# An antibody Fv against a DUF6794 domain from Methylococcaceae

The surface covered by this antibody Fv was largely helical, with a stretch of nonpolar side chains beside a cluster of glutamates. It belonged to a DUF6794 domain-containing protein from Methylococcaceae. All structures and outcomes here were computed from models of the interface, and none was measured.

Target sequence: MAGAVEMLLSLLSVEEKFEIAVMPKDKLFDLHFGLGLAIRNAFRLNEPGSKLLASCGTSHPDDASWVIISALWRALPTWEP

Starting design: VH: EVQLQQSGAELVKAGASVKLSCPASGLIYIFDVAHWVKQRPEQGLEWIGRIFFGLGLIKFDPKFQGKATITADTSSNTAYLQLSSLTSEDTAVYYCARRYSPNLMYWGQGTTLTVSS VL: DIQMTQSSSSFSVSLGDRVTITCKATEDILNELAWYQQKPGSAPRLLISGASTLQTGVPSRFSGSGSGKDYTLSITSLQTEDVATYYCQQTLISPYTFGGGTKLEIK

Folding the sequences together gives this model.
Amino acid sequence: MAGAVEMLLSLLSVEEKFEIAVMPKDKLFDLHFGLGLAIRNAFRLNEPGSKLLASCGTSHPDDASWVIISALWRALPTWEP
Amino acid sequence: EVQLQQSGAELVKAGASVKLSCPASGLIYIFDVAHWVKQRPEQGLEWIGRIFFGLGLIKFDPKFQGKATITADTSSNTAYLQLSSLTSEDTAVYYCARRYSPNLMYWGQGTTLTVSS
Amino acid sequence: DIQMTQSSSSFSVSLGDRVTITCKATEDILNELAWYQQKPGSAPRLLISGASTLQTGVPSRFSGSGSGKDYTLSITSLQTEDVATYYCQQTLISPYTFGGGTKLEIK
């Protein structure tokens, strides 16, 4: 999972990282249908192109995407300038 | 590969509104940030604003506040730019650019907007 | 807001030249700078992100450098297809402003 979070961080701009970092925790839940859906689609793991997000543990897609979003949010203070 | 097919050219009366679209097709990445860029005839590029798909985060250049509205439809993977109270200063080509990572960006072909009096 | 200045609006150049285009920011932008190429009638094309990261498919004769407020795009051994207008853009914090552009013209 640390590799997946590091990969996600590499896809974000500096301001985008900051915008996510300052989101309230209850706002993260609202991402289920936006960012969460995008993550769940990536975790369908159909071919080599999906290795960008390949390192997440196998579980229910909804739970896995929430775990990843939460981990990303927790990691962001260490990546801010 | 991503392909952006922006909506077709528009000829619109001053005072009206217009809504331009930027659908993306092809391989879709986890992060998708739609930027809108204005270029008046024989002028430089002006950043209008952007919307971060999935997060719903919107930023604008303050000079477009009240002029431009940026929205997105995640289900159709389409970004929209609405321009209100059109004047001749709004006559320009409007580009959509979709950024998926710091190093991966695709540009639409641009939509030409002509505002007539 | 951070303003971006490209001091030269145009250069007259010869094939094979080394060309350097400059871009200055009003604030330190921490290498969050992009370079674009635009040919007449076409959309811009991203050449360089992060001040120095060359995009896939961009010829290696293009390079970017700089730090703080001062950045450069270099083209070695100029080719005919490099005749275009070049824009810098700061990508640190919105509004993500562009420079005014620098047009290359063959002598």
């Amino acid at each position: 999972m640390a590799g997946a979070v590091e990969m996600l961080l590499s896809l974000l701009s500096v301001e985008e990282k900051f915008e996510i970092a300052v989101m309230p925790k209850d706002k993260l839940f609202d991402l289920h249908f936006g960012l969460g859906l995008a993550i769940r689609n990536a975790f369908r793991l159909n071919e080599p192109g999906s290795k960008l997000l390949a390192s997440c543990g196998t579980s229910h897609p909804d739970d896995a995407s929430w775990v990843i979003i939460s981990a990303l949010w927790r990691a962001l203070p260490t990546w801010e300038p | 590969e991503v392909q952006l097919q922006q909506s077709g050219a528009e000829l619109v009366k001053a005072g009206a509104s217009v809504k331009l679209s930027c659908p993306a097709s092809g391989l879709i990445y986890i992060f998708d940030v739609a930027h809108w860029v204005k270029q008046r005839p024989e002028q430089g590029l002006e950043w209008i604003g952007r919307i971060f798909f999935g997060l719903g985060l919107i930023k604008f250049d303050p000079k477009f506040q009240g002029k431009a509205t940026i929205t997105a439809d995640t289900s159709s993977n389409t970004a929209y730019l609405q321009l209100s109270s059109l004047t001749s200063e709004d006559t320009a080509v409007y580009y959509c650019a979709r950024r998926y990572s710091p190093n991966l960006m695709y540009w639409g072909q641009g939509t030409t907007l002509t505002v007539s009096s | 807001d951070i303003q971006m200045t490209q001091s030269s609006s145009s250069f007259s150049v010869s094939l094979g030249d080394r060309v350097t285009i400059t871009c200055k920011a009003t604030e330190d932008i921490l290498n969050e700078l992009a370079w674009y190429q635009q040919k007449p009638g076409s959309a811009p094309r991203l050449l360089i992100s992060g001040a120095s990261t060359l995009q896939t498919g961009v010829p290696s004769r293009f390079s970017g450098s700089g730090s703080g407020k001062d950045y450069t795009l270099s083209i070695t051994s100029l080719q005919t297809e490099d005749v275009a207008t070049y824009y810098c853009q700061q990508t640190l914090i919105s509004p993500y402003t562009f420079g005014g552009g620098t047009k290359l013209e063959i002598k």

Heavy- and light-chain residues carry the prefixes H: and L:, target residues have none, and numbering is sequential along each chain. Initially, CDR-H1 lay over Leu8, Leu11, Leu12 and the helix bearing Leu35 and Ala42, while CDR-H2 reached Ile20 and Leu31. Glu15, Glu16 and Glu19 met polar partners from both chains. Each design was made from, and compared with, the best so far, called the incumbent.

## H:Leu57Ser/H:Lys59Ser

Two serines went into CDR-H2, where H:Leu57 had packed against Glu19 and H:Lys59 had grazed Glu15 and Glu19. The result was a predicted loss. H:Ser57 hydrogen-bonded to Glu19, H:Ser59 made no lasting contact, and H:Arg50 gained a salt bridge to Glu15. The new bonds may not have repaid the loss of packing and of a positive charge near the glutamates, though the two edits could not be separated.

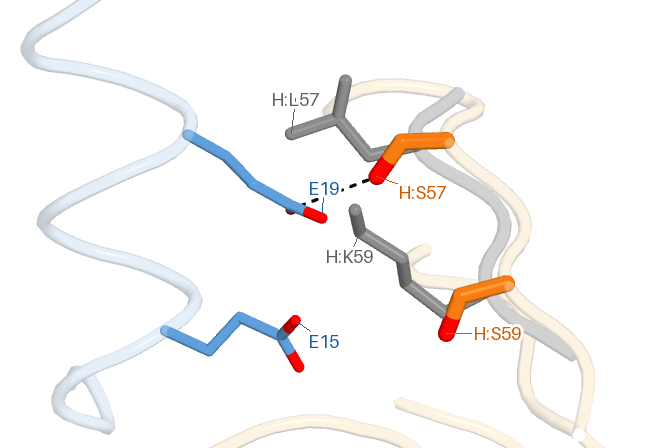
H:Leu57Ser/H:Lys59Ser near Glu15 and Glu19, with old side chains in gray, new ones in orange and target residues in blue. Throughout, dashed lines are the polar contacts of just the one model drawn; the text counts only contacts that most of the models share.

## L:Ser94Thr

In CDR-L3, L:Ser94 had hydrogen-bonded to Glu15 through both backbone and side chain. Threonine brought a large predicted loss. The complex could not be modelled with confidence, so any reason is tentative, but the extra methyl may have crowded the backbone's approach to Glu15.

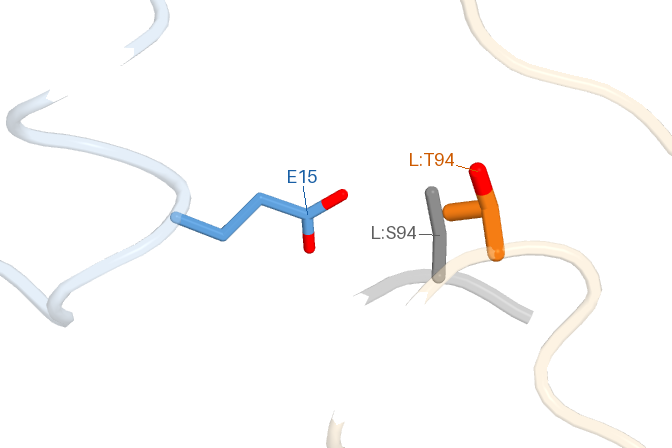
L:Ser94Thr beside Glu15.

## H:Leu57Val

The leucine resting on Glu19 was shortened to valine. This gave a predicted gain and became the incumbent. H:Val57 still packed on Glu19, and H:Leu55 now did too. The smaller side chain perhaps let its neighbour settle closer while keeping nonpolar cover over the glutamate's methylenes.

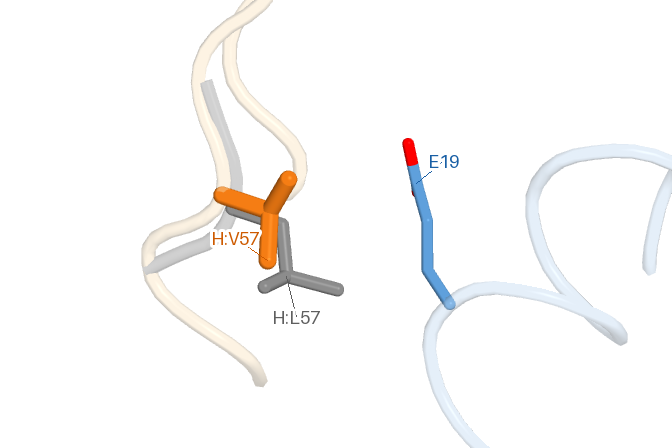
H:Leu57Val beside Glu19.

## H:Leu55Tyr

Tyrosine replaced H:Leu55, which now touched Glu19, Ile20 and Leu31. A large predicted loss followed. No reliable pose emerged; a long, rigid ring may have fitted poorly where leucine had sat.

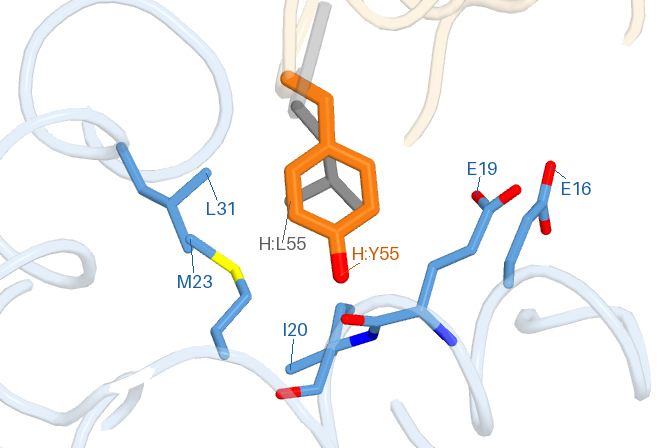
H:Leu55Tyr among Glu16, Glu19, Ile20, Met23 and Leu31.

## H:Val33His

H:Val33, in CDR-H1, had only brushed Glu16. With histidine there, the predicted loss was large. H:His33 packed on and hydrogen-bonded to Glu16, H:Arg50 reached Glu15, and H:Leu55 reached Met23. However, H:Phe52 left Leu12, H:Pro102 left Leu11, and the backbone bond from L:Ser94 to Glu15 disappeared. The larger residue seems to have won its local bond by unsettling several loops.

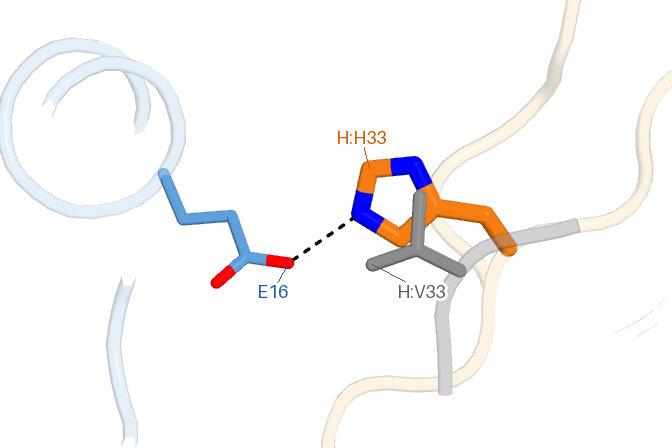
H:Val33His beside Glu16.

## H:Gly54Ser

This edit added a side chain to H:Gly54, whose backbone hydrogen-bonded to that of Leu35. The prediction was essentially unchanged, and the incumbent stayed. Serine kept the bond and packed on Leu35, while H:Leu55 gained Met23 and H:Phe52 lost Leu12. These shifts may have cancelled out.

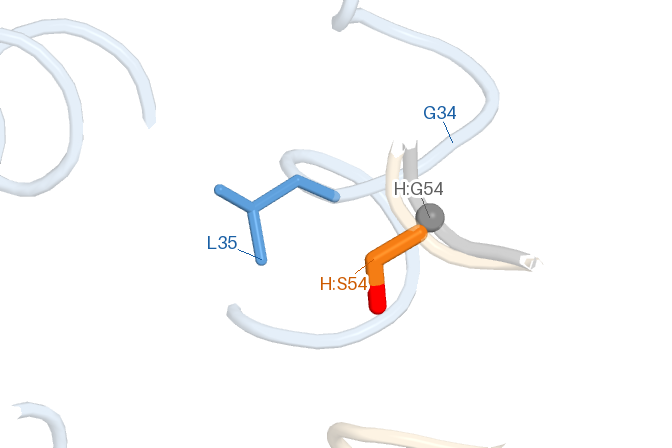
H:Gly54Ser next to Gly34 and Leu35.

## H:Leu55Glu

Glutamate took the place of the leucine lying against Glu19, Ile20 and Leu31. It produced a large predicted loss. The pose was uncertain, but a carboxylate would plausibly be ill suited to two aliphatic neighbours and repelled by Glu19.

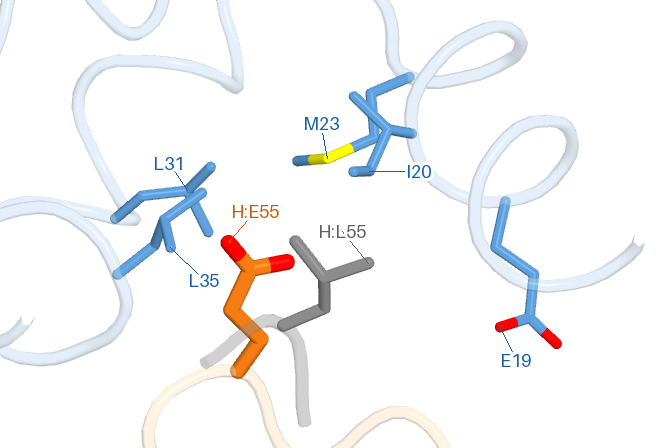
H:Leu55Glu laid onto the earlier design's pose, with Glu19, Ile20, Met23, Leu31 and Leu35.

## H:Leu55Thr

The same leucine, with its contacts to Glu19, Ile20 and Leu31, was exchanged for threonine. This was a predicted loss, though milder than with tyrosine or glutamate. H:Thr55 kept only Leu31, and H:Lys59 moved against Glu19. Threonine was probably too short and polar to cover the whole patch.

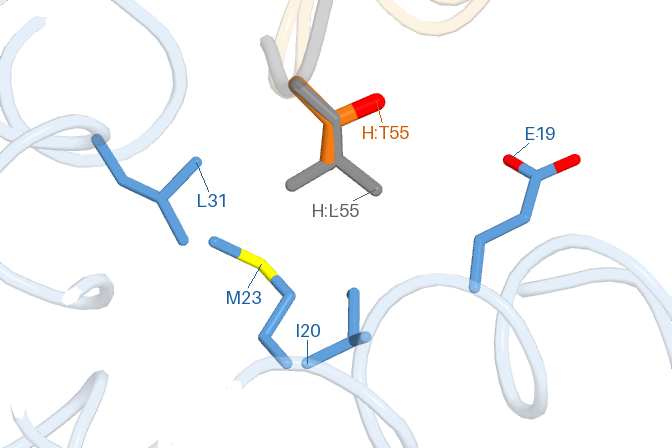
H:Leu55Thr near Glu19, Ile20, Met23 and Leu31.

## H:Gly54Ile

Isoleucine replaced the glycine bonded to the Leu35 backbone. Neither a gain nor a loss was predicted, so glycine remained. The bond gave way to packing on Gly34 and Leu35. H:Phe52 exchanged Leu12 for Ile20, H:Leu55 reached Met23, and H:Lys59 formed a salt bridge with Glu15. The new contacts apparently made up for the old without surpassing them.

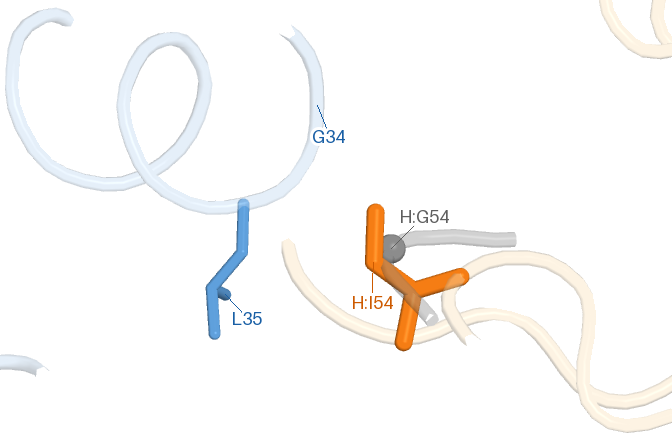
H:Gly54Ile next to Gly34 and Leu35.

## H:Gly54Val

Valine was next at this backbone contact with Leu35. The design came out about level with the incumbent and was not kept. H:Val54 also traded the hydrogen bond for packing on Gly34 and Leu35, this time with no changes elsewhere, suggesting a roughly even exchange.

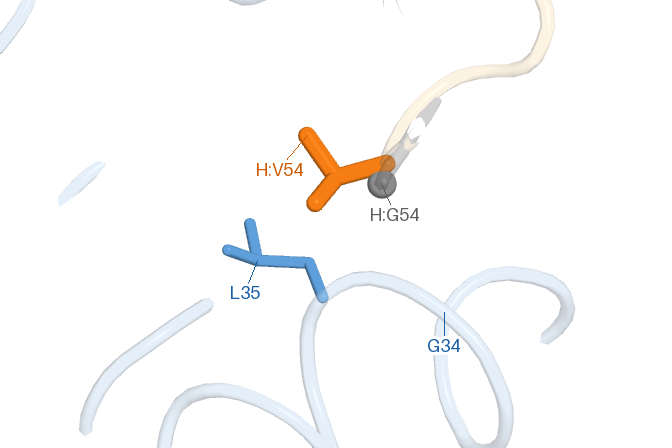
H:Gly54Val next to Gly34 and Leu35.

## H:Leu55Thr/L:Tyr96Val

Threonine again replaced the leucine on Glu19, Ile20 and Leu31, while valine replaced L:Tyr96, a hydrogen-bond partner of Glu15. Together they gave a predicted loss. H:Thr55 again touched only Leu31, L:Val96 had no persistent contact, and H:Arg50 picked up Glu15. Since H:Leu55Thr alone had caused a broadly similar loss, the tyrosine's contribution remained unclear.

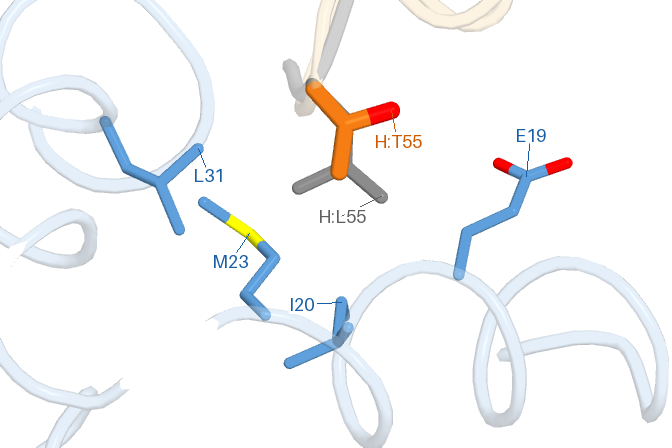
The H:Leu55Thr edit of this pair, near Glu19, Ile20, Met23 and Leu31.

## H:Leu55Gly

Here the side chain packing on Glu19, Ile20 and Leu31 was removed altogether. The predicted loss was large. The model yielded no trustworthy pose, possibly because glycine left the patch uncovered and loosened the loop.

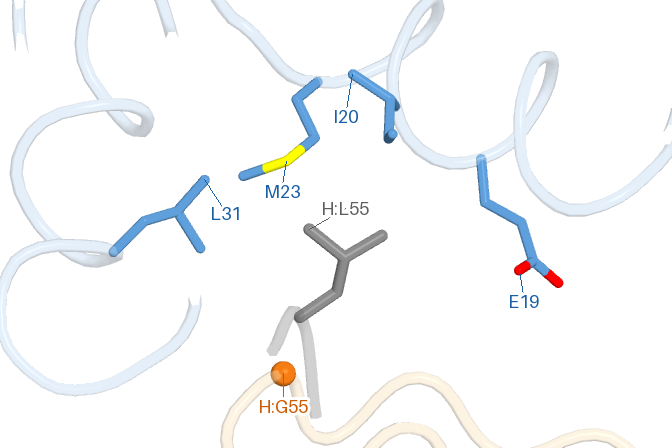
H:Leu55Gly laid onto the earlier design's pose, with Glu19, Ile20, Met23 and Leu31.

## H:Ile28Lys/H:Phe31Ile

Both edits fell in CDR-H1, where H:Ile28 had touched Ala42 and H:Phe31 had spanned Leu8, Leu11, Leu12 and Leu35. The pair delivered a predicted gain and joined H:Leu57Val in the incumbent. H:Lys28 had no steady partner and H:Ile31 kept just Leu11 and Leu12, but H:Ile30 gained Leu11, and H:Arg99 hydrogen-bonded to the Leu11 backbone. Less bulk may have let the loops seat better around Leu11, although neither edit could be credited alone.

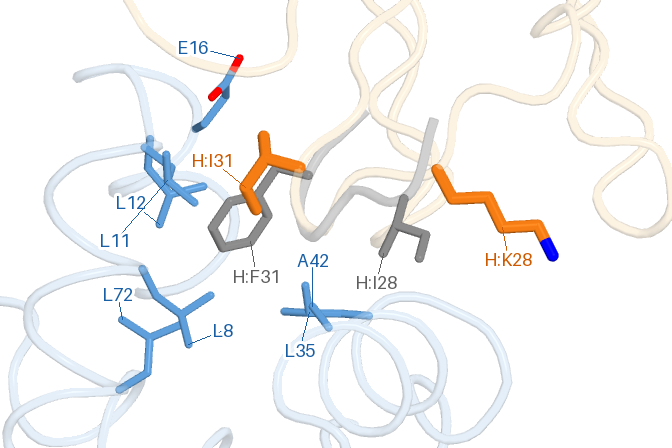
H:Ile28Lys/H:Phe31Ile with Leu8, Leu11, Leu12, Leu35 and Ala42 among the target residues drawn.

## H:Gly54Leu

In the new incumbent, leucine replaced H:Gly54, still bonded to the Leu35 backbone. A large predicted loss resulted. H:Leu54 packed on Leu31 and Leu35 without that bond, H:Phe52 gained Ile20, and H:Ile30 lost Phe43. The missing bond was an insufficient explanation, since valine and isoleucine had also given it up. Leucine's different shape, or the altered CDR-H1, may have mattered, but the contacts did not settle this.

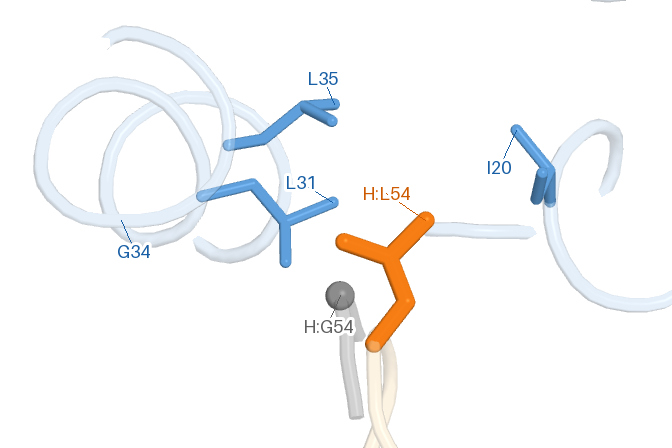
H:Gly54Leu among Ile20, Leu31, Gly34 and Leu35.

## H:Arg50Tyr

H:Arg50, in CDR-H2, had formed a salt bridge with Glu19. Changing it to tyrosine led to a large predicted loss. The binding pose became uncertain, perhaps because a neutral ring could not balance the clustered negative charges.

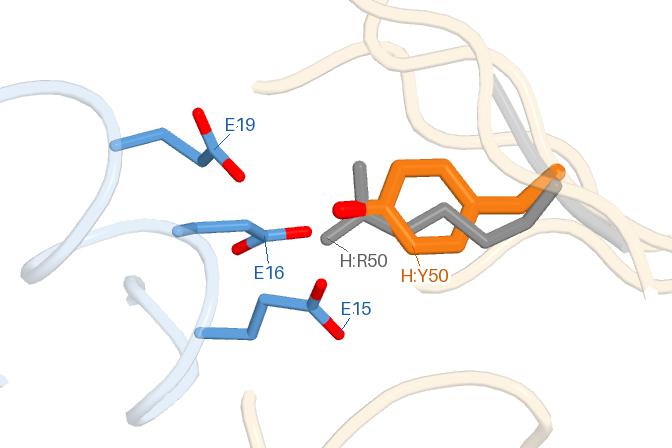
H:Arg50Tyr near Glu15, Glu16 and Glu19.

## L:Ser94Ala

Alanine removed the hydroxyl from L:Ser94, which held Glu15 by side chain and backbone. There was no appreciable predicted change, and serine was retained. L:Ala94 kept the backbone bond. The hydroxyl therefore looked dispensable, and the earlier loss with threonine more likely reflected bulk or branching.

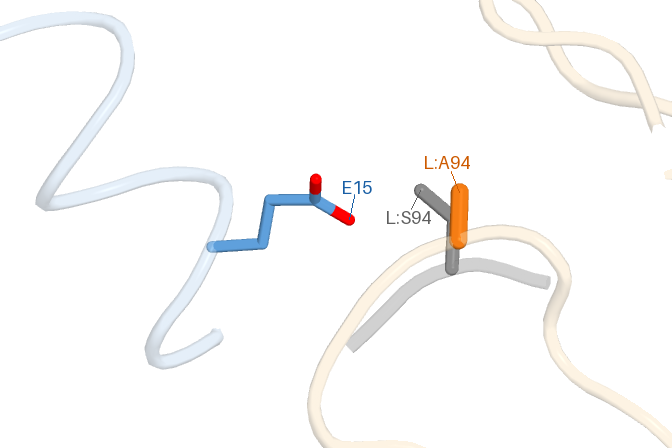
L:Ser94Ala beside Glu15.

## The resulting complex

The best design overall carried H:Ile28Lys/H:Phe31Ile/H:Leu57Val. It showed a large predicted gain over the start, with a confidently modelled interface.

Final design: VH: EVQLQQSGAELVKAGASVKLSCPASGLKYIIDVAHWVKQRPEQGLEWIGRIFFGLGVIKFDPKFQGKATITADTSSNTAYLQLSSLTSEDTAVYYCARRYSPNLMYWGQGTTLTVSS VL: DIQMTQSSSSFSVSLGDRVTITCKATEDILNELAWYQQKPGSAPRLLISGASTLQTGVPSRFSGSGSGKDYTLSITSLQTEDVATYYCQQTLISPYTFGGGTKLEIK

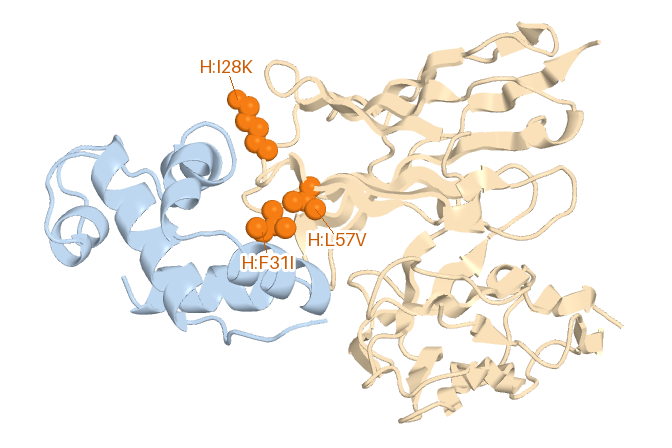
The whole final complex, with the target in pale blue, the binder in pale orange and side chains that differ from the start as orange spheres.

## What this target wants from a binder

The predictions favored closely fitted nonpolar side chains over the hydrophobic surface. H:Ile30 covered Leu8, Leu11, Ala42 and Phe43, while H:Ile31, H:Phe52 and H:Pro102 shared Leu11 and Leu12; of these positions, only H:31 was varied, together with H:28. Against Glu19 and Ile20, H:Leu55 outperformed every replacement tried, whether aromatic, acidic, polar or glycine. Beside it, the smaller valine was preferred to leucine at H:57.

At the glutamates, the models favored positive charges and hydrogen-bond donors: H:Arg50 for Glu19, H:Arg99 for Glu16, and H:Lys59, L:Tyr96 and the backbone of L:94 for Glu15. The clearest evidence was for H:Arg50, as H:Arg99 was never edited and the other two side chains changed only in pairs.

Added bulk was often predicted to be costly. L:94 accepted serine or alanine but not threonine, and H:33 preferred valine to histidine. H:54 tolerated serine, valine and isoleucine without benefit, while leucine was disfavored in the later design. Overall, the predictions favored edits that let neighbouring residues settle onto the target over those that gained one contact at the expense of others.